Biochemist: The target is CbiX, a bacterial protein of cobalamin biosynthesis. The site spans a helical face and a neighbouring strand, and the binder is a nanobody.

Target sequence: MARALIIVDHGSRRPEAHAHLLWIAEQVRQRAPELGVYVAHMELAEPSIDTAIDSCVKDGASEIQVHPLFLVPGHHLTQDIPALIQRSSERHPGVRIRMTDAVGSVADLADLILRTL

Starting nanobody: DVQLVESGGGLVQPGGSLRLSCAYSGSIDGIVMFDWYRQAPGKERELVAGIPIVGPGYADSTNYADSVKGRFTISRDSAKNTVYLQMNSLKPEDTAVYYCNAAQLRNARLRSYWGQGTQVTVSS

Backbone model:
């Protein structure tokens, strides 16, 4: 196991939000079976990002990419996740942990919106 | 940890119907989705239908391959721990081994489990 992807949302106490994150993550896993696919929440629900990173490392990942499933930038994207990644990198010095672009900042989002019409 | 057992395959004439069953057992907490796949001789395994246990409740999140839309229906009976694939208007092109798949969240990770498959043969 070399590469892991953690898909992160804001978190919610609503079961529907958990369900939707898991559905999205499973669609990604089916399209990229070579990746270990994990889920996490910034707050309000398990698992946390820290828990997901620990699971990646326990499963033998050497590279972890954290994908923020956010449409717009905010404090989590600009400050919280970067700070968490820094602390986690210090705890796991043999593992490369990076943040990807958030889903909302990729140019192809416009094409996705148009496909819903 | 999730065991899947398919049944209900067999020989059927074109235009006929079959209902496949997938009984699931074991450590079933955290299952998020069931899928039916099929593999015809000499072809890649392909997705046929999927039913999320979790997903957007406001939208129809069951999905079907274009080749089976309108003819096949996936459903789940949680009291019986069974997923079904109702296959109507069967064509020779539907001949394949059909596999049940479950996706499970465990330790923050999505994992996949497969059954052994059941043969469906559509022939005159």

How do they meet?

Structural biologist: The structures and outcomes are all computed, so statements about binding reflect predicted interface quality without experimental support. Numbering is sequential along each chain, with no antibody scheme.

In the binder's CDR3 loop, A108 and L110 form backbone hydrogen bonds with target strand residues V39 and V37. Binder L105 lies against target L22 and V39, while binder R109 and R111 form salt bridges with target D59. CDR1 and CDR2 meet the helix carrying target L22, W23 and E26.

Biochemist: What happens with V32L in CDR1, plus P56M and Y58Q in CDR2?

Structural biologist: That mutant is predicted to bind far more weakly, so the start remains the running best. L32 meets target L22 as valine did. M56 gains contact with target A19, which Q58 grazes. However, the pose shifts, separating binder M33 from target E26 and breaking binder D35's hydrogen bond to target Q30. Those losses may outweigh the gains.

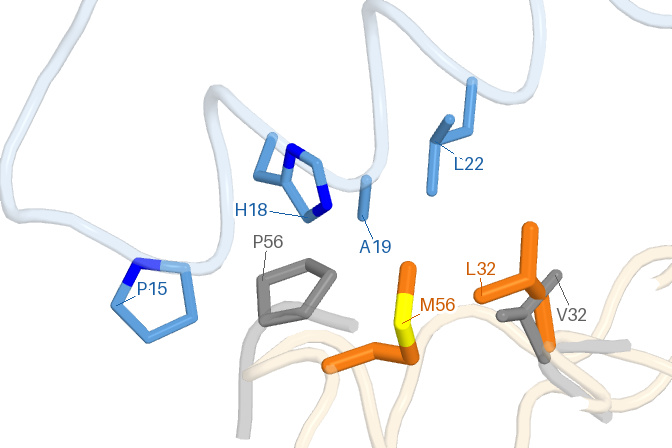
P56M and V32L near target A19 and L22, with the old binder laid onto the new pose, old side chains gray, new ones orange and target residues blue. Each close-up shows one of several predicted models, with close polar atoms joined by dashes; some don't hold up in repeat predictions, and the text doesn't count them.

Biochemist: And V32Y with I53Q in CDR2?

Structural biologist: Predicted affinity increases, making this the running best. Y32 keeps the contact with target L22 and adds a hydrogen bond to target E26, which valine's side chain cannot make. Q53 only brushes target A19. Binder D35 loses its bond to target Q30 but also leaves the like-charged E26. Better polar pairing may help, though neither mutation is tested alone.

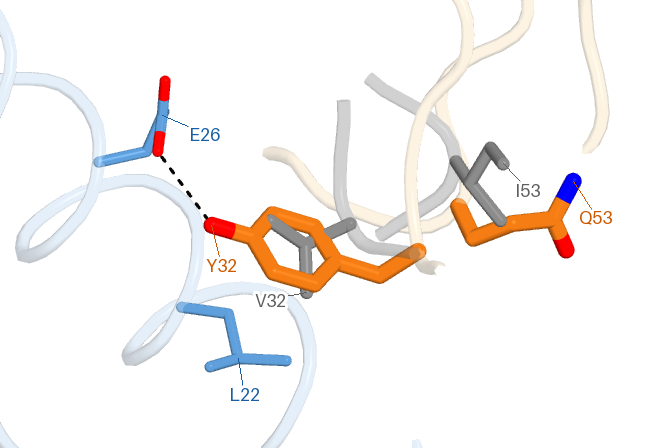
V32Y and I53Q, with target L22 and E26.

Biochemist: What about P52F in CDR2?

Structural biologist: It is predicted to strengthen binding and is kept. Proline has no stable contact in the running best, whereas phenylalanine reaches target A19, L22 and W23. Its broad ring probably covers this hydrophobic patch on the helix. Binder Y58 also picks up target P15.

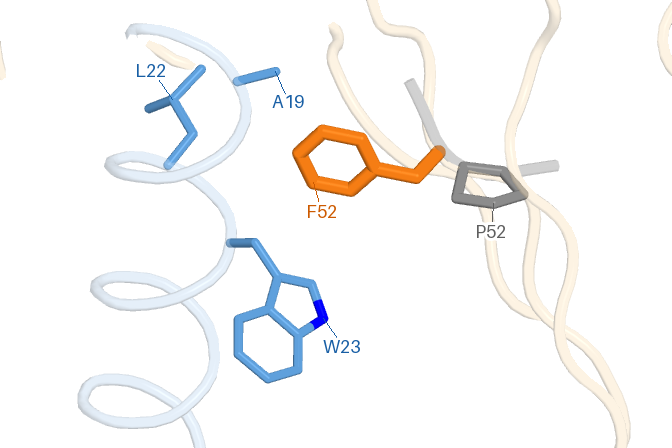
P52F beside target A19, L22 and W23.

Biochemist: How do M33E, V54M and L110H fare, one in each CDR?

Structural biologist: The mutant ranks far lower and is dropped. Beforehand, M33 rests on target E26, V54 on target E16, and L110 on target A25, E26 and V39. Afterwards, no reliable pose emerges. A glutamate beside target E26 could be repelled, and histidine may suit the leucine's place poorly, but the effects cannot be separated.

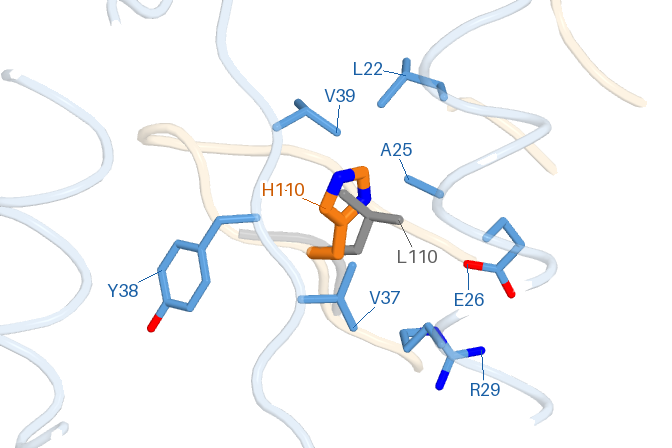
L110H laid onto the earlier design's pose, near target A25, E26 and V39.

Biochemist: What does D35Y do in CDR1?

Structural biologist: Predicted affinity is about the same, so aspartate stays. D35 only skims target Q30, while tyrosine lies against target E26 and hydrogen-bonds to it. Binder M33 loses its own contact with that glutamate, so gains and losses may cancel.

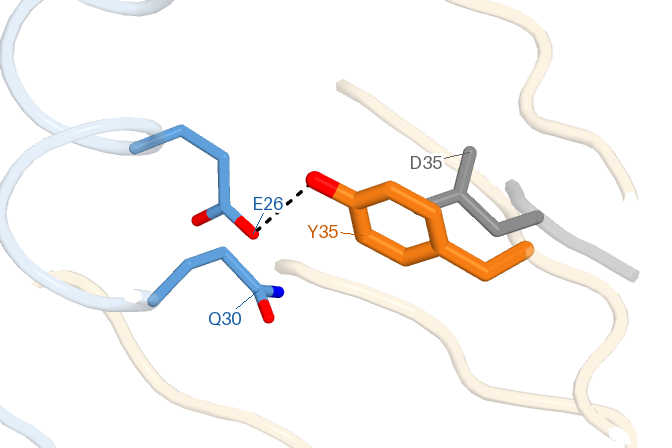
D35Y with target E26 and Q30.

Biochemist: And L110D in CDR3?

Structural biologist: It is predicted to weaken binding greatly and is discarded. The nanobody can no longer be placed with confidence. Leucine fits between the target's helix and strand, against A25, E26 and V39. Aspartate would remove that nonpolar surface and bring a negative charge near target E26, and either could explain the result.

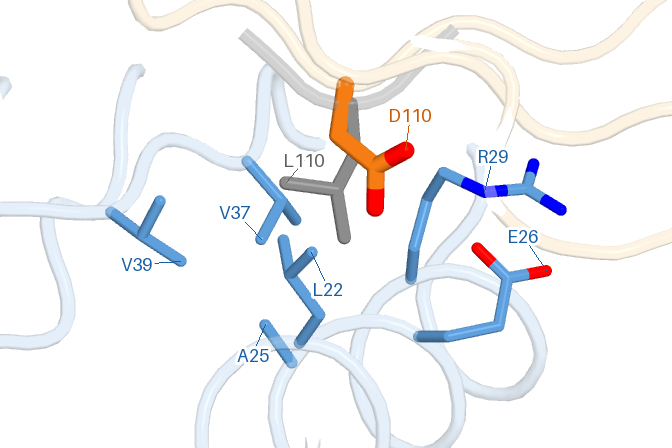
L110D laid onto the earlier design's pose, near target A25, E26 and V39.

Biochemist: Suppose V54E in CDR2 accompanies L105V and S112P in CDR3?

Structural biologist: The mutant ranks about level, and the running best stands. E54 only grazes target E16, where valine sat snugly. The shorter V105 keeps target L22 but loses V39. Meanwhile, P112 settles against target R29, which serine hardly reached, and binder P56 gains target P15, perhaps compensating.

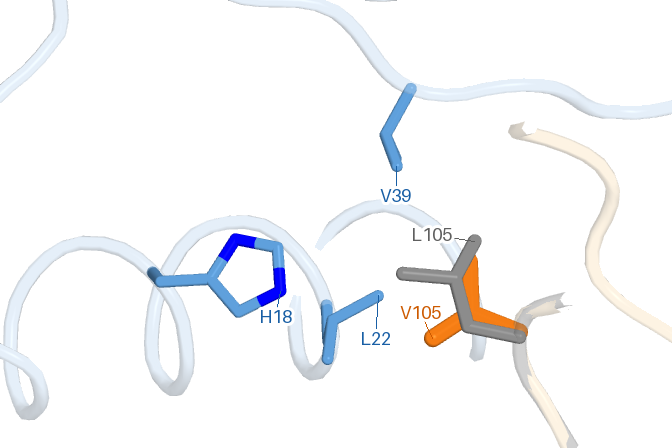
L105V with target H18, L22 and V39.

Biochemist: What comes of I28N in CDR1?

Structural biologist: It is predicted to boost binding and is carried forward. Neither isoleucine nor asparagine consistently touches the target, so the contacts do not explain the gain.

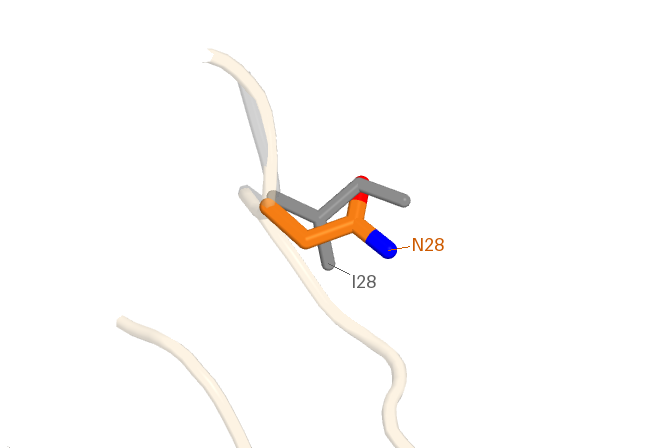
I28N, with no target residue close enough to draw.

Biochemist: How about D35Y together with P56S in CDR2 and A103P in CDR3?

Structural biologist: This mutant is predicted to bind more tightly and becomes the running best. Y35 replaces a glancing contact with packing against target E26 and Q30 and a hydrogen bond to Q27. P103 sits against target E26, which alanine only brushed, while position 56 stays off the interface. Binder M33 gains target L22 and W23, although binder Y32 loses its bond to target E26. Since D35Y alone made little difference earlier, the tyrosine's value may depend on its neighbours.

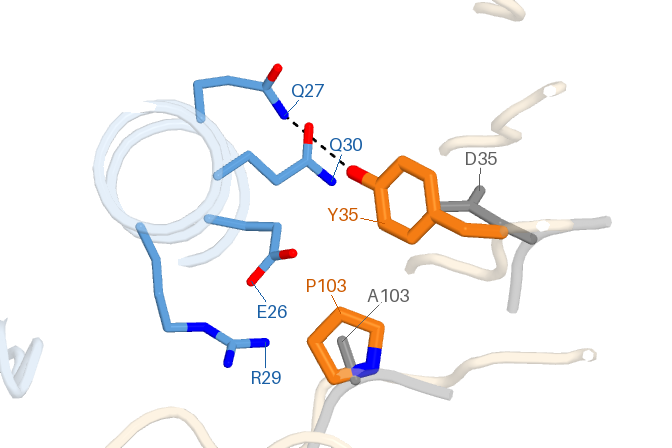
D35Y and A103P with target E26, Q27 and Q30.

Biochemist: What does L105I do in CDR3?

Structural biologist: Predicted affinity decreases, so leucine stays. Both isomers touch target L22 and V39, but binder Y35 loses target Q30. Isoleucine branches closer to the backbone and may subtly alter the fit, though its own contacts show no clear cause.

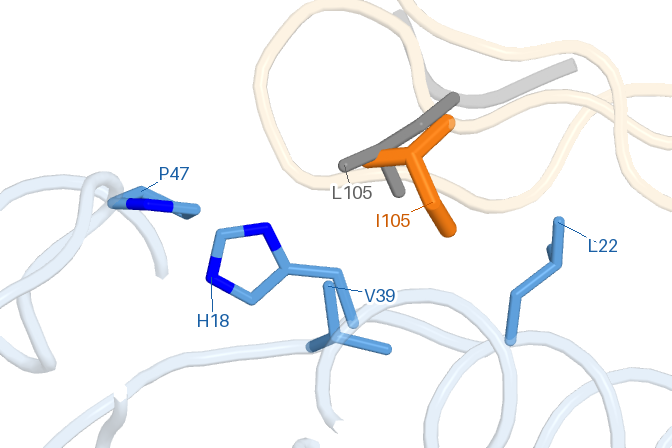
L105I with target L22 and V39.

Biochemist: And Y35F paired with L105H?

Structural biologist: The pair is predicted to diminish binding sharply and is set aside. There is no dependable pose to inspect. Phenylalanine lacks the hydroxyl for bonding to target Q27, and histidine would put a polar ring against target L22 and V39. Either or both could be responsible.

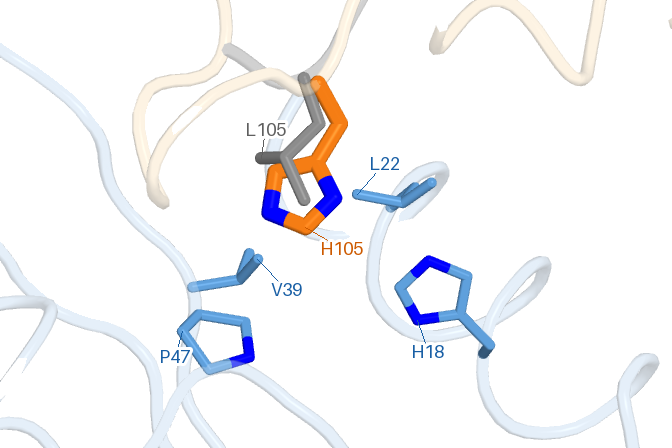
L105H with target H18, L22, V39 and P47.

Biochemist: What about M33W in CDR1 with R111H in CDR3?

Structural biologist: That mutant ranks much lower, and neither mutation is kept. Tryptophan retains methionine's contacts with target L22 and W23 but trades E26 for A19. Binder F52 loses target W23, suggesting crowding. H111 also gives up arginine's salt bridge to target D59, as might be expected of a shorter, mostly neutral side chain.

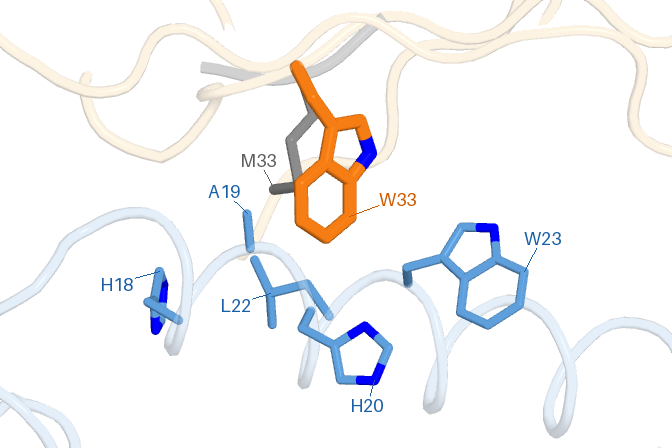
M33W near target A19, L22 and W23, with the old binder laid onto the new pose.

Biochemist: How do L105Q, R109H and L110Y behave together in CDR3?

Structural biologist: Predicted affinity decreases steeply, leaving the running best unchanged. With no trustworthy pose, only the old contacts offer clues. Glutamine would bring polarity to target L22 and V39. Histidine would probably lose arginine's hydrogen bond to target Y38 and salt bridge to D59. Tyrosine may be too bulky for leucine's place against target A25, E26 and R29.

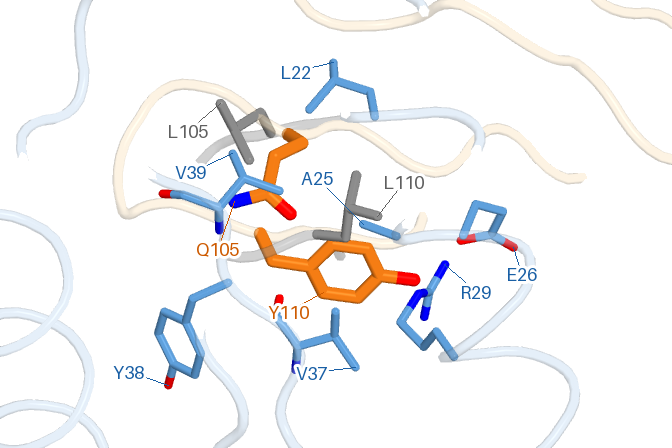
L110Y and L105Q laid onto the earlier design's pose, near target L22, A25 and V39.

Biochemist: What follows from Y35G in CDR1 and Y58D in CDR2?

Structural biologist: The mutant is predicted to bind much more weakly and is dropped. Glycine forfeits the tyrosine's contacts with target E26, Q27 and Q30, and D58 loses a light touch on target E16 and H20. Binder Y37 now reaches target Q30, apparently without making up the difference, and the bridge from binder R111 to target D59 disappears.

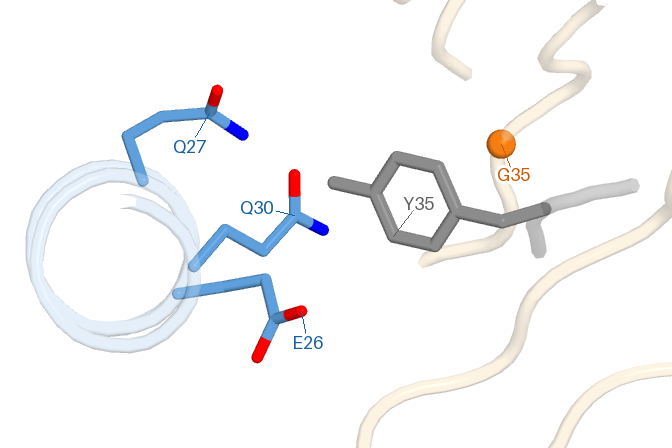
Y35G with target E26, Q27 and Q30.

Biochemist: And Y35M by itself?

Structural biologist: It ranks far lower, so tyrosine remains. Methionine meets target W23 in place of E26, Q27 and Q30, and binder Y32 and V54 both lose target A19. This suggests that a flexible nonpolar chain cannot replace the ring and hydroxyl in this background.

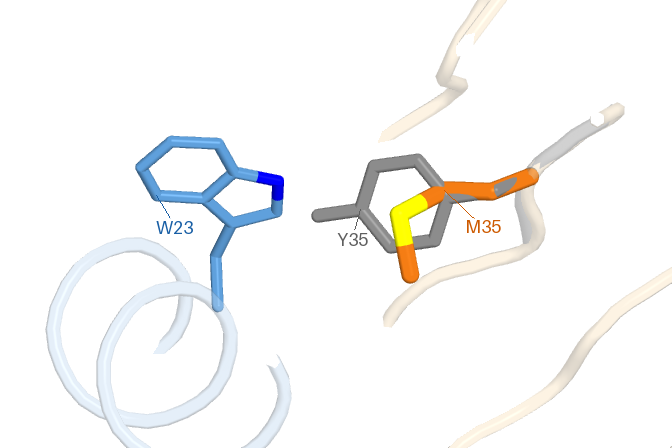
Y35M beside target W23, with the old binder laid onto the new pose.

Biochemist: What is the effect of G30D in CDR1?

Structural biologist: Predicted binding is essentially unchanged, and glycine is retained. It only grazes target L22, and aspartate makes no lasting contact, so this position seems peripheral.

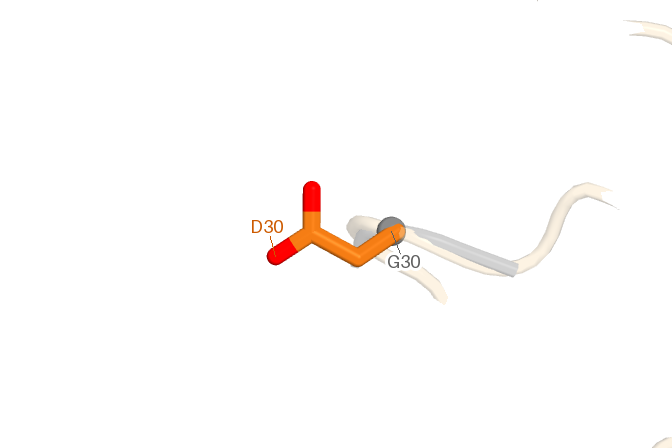
G30D, with no target residue near enough to draw.

Biochemist: What if Y35F comes with R109E and L110F?

Structural biologist: The combination is predicted to weaken binding greatly and is not kept. Its placement on the target is uncertain. E109 would face target D59 with a like charge where arginine made a salt bridge. F35 cannot keep the hydrogen bond to target Q27, and F110 may fit poorly against target A25. No single cause is isolated.

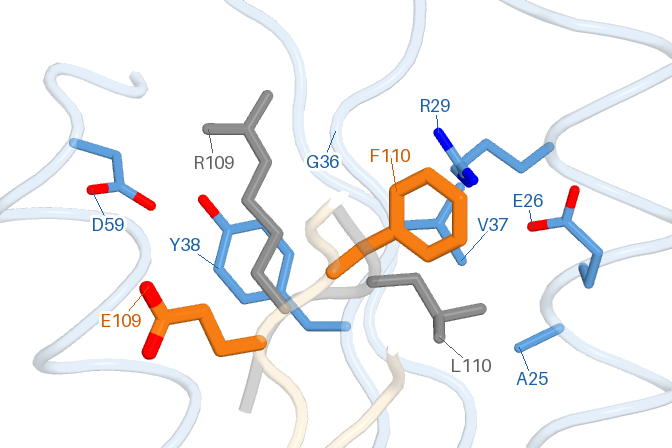
L110F and R109E laid onto the earlier design's pose, near target A25, Y38 and D59.

Biochemist: How does F52I fare in CDR2?

Structural biologist: Predicted affinity decreases markedly, so phenylalanine stays. Isoleucine holds target W23 but loses A19, and binder V54 loses target E16 and A19. Hydrophobicity alone seems insufficient, and the ring's reach may help seat the loop.

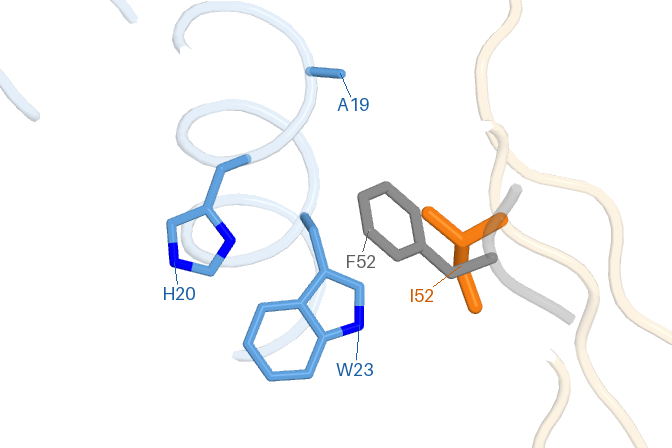
F52I with target A19, H20 and W23.

Biochemist: Which design is best overall?

Structural biologist: The one carrying I28N, V32Y, D35Y, P52F, I53Q, P56S and A103P. It is predicted to bind far more tightly than the start, with a confidently modelled interface.

Its sequence: DVQLVESGGGLVQPGGSLRLSCAYSGSNDGIYMFYWYRQAPGKERELVAGIFQVGSGYADSTNYADSVKGRFTISRDSAKNTVYLQMNSLKPEDTAVYYCNAPQLRNARLRSYWGQGTQVTVSS

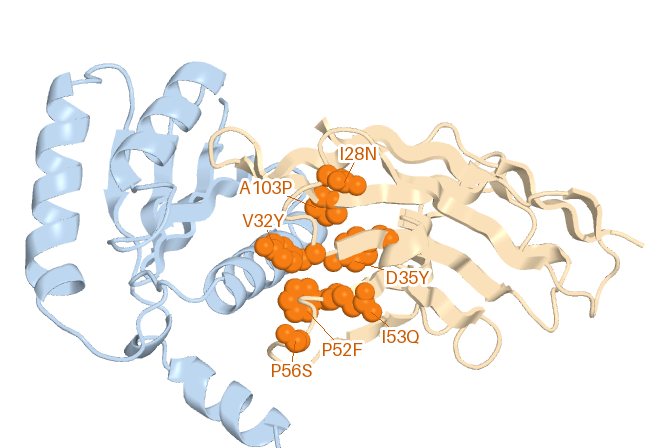
The whole final complex, with the target pale blue, the binder pale orange and side chains that differ from the start as orange spheres.

Biochemist: So what does this target want from a binder?

Structural biologist: The predictions favor a CDR3 whose backbone pairs with target V37 and V39, with leucines at binder positions 105 and 110 bridging strand and helix. Arginines at 109 and 111 complement target D59, though they are only ever changed alongside other residues.

On the helix, they favor covering target A19, L22 and W23 with an aromatic ring at binder position 52, supported by binder Y32, M33 and V54. In the best design, tyrosine at 35 suits the polar stretch of target E26, Q27 and Q30, with binder P103 alongside.

They disfavor aspartate at binder position 110, isoleucine at 52 or 105, and methionine at 35. Less directly, the combined mutants argue against polar side chains at 105, rings at 110 and removing the positive charges facing target D59.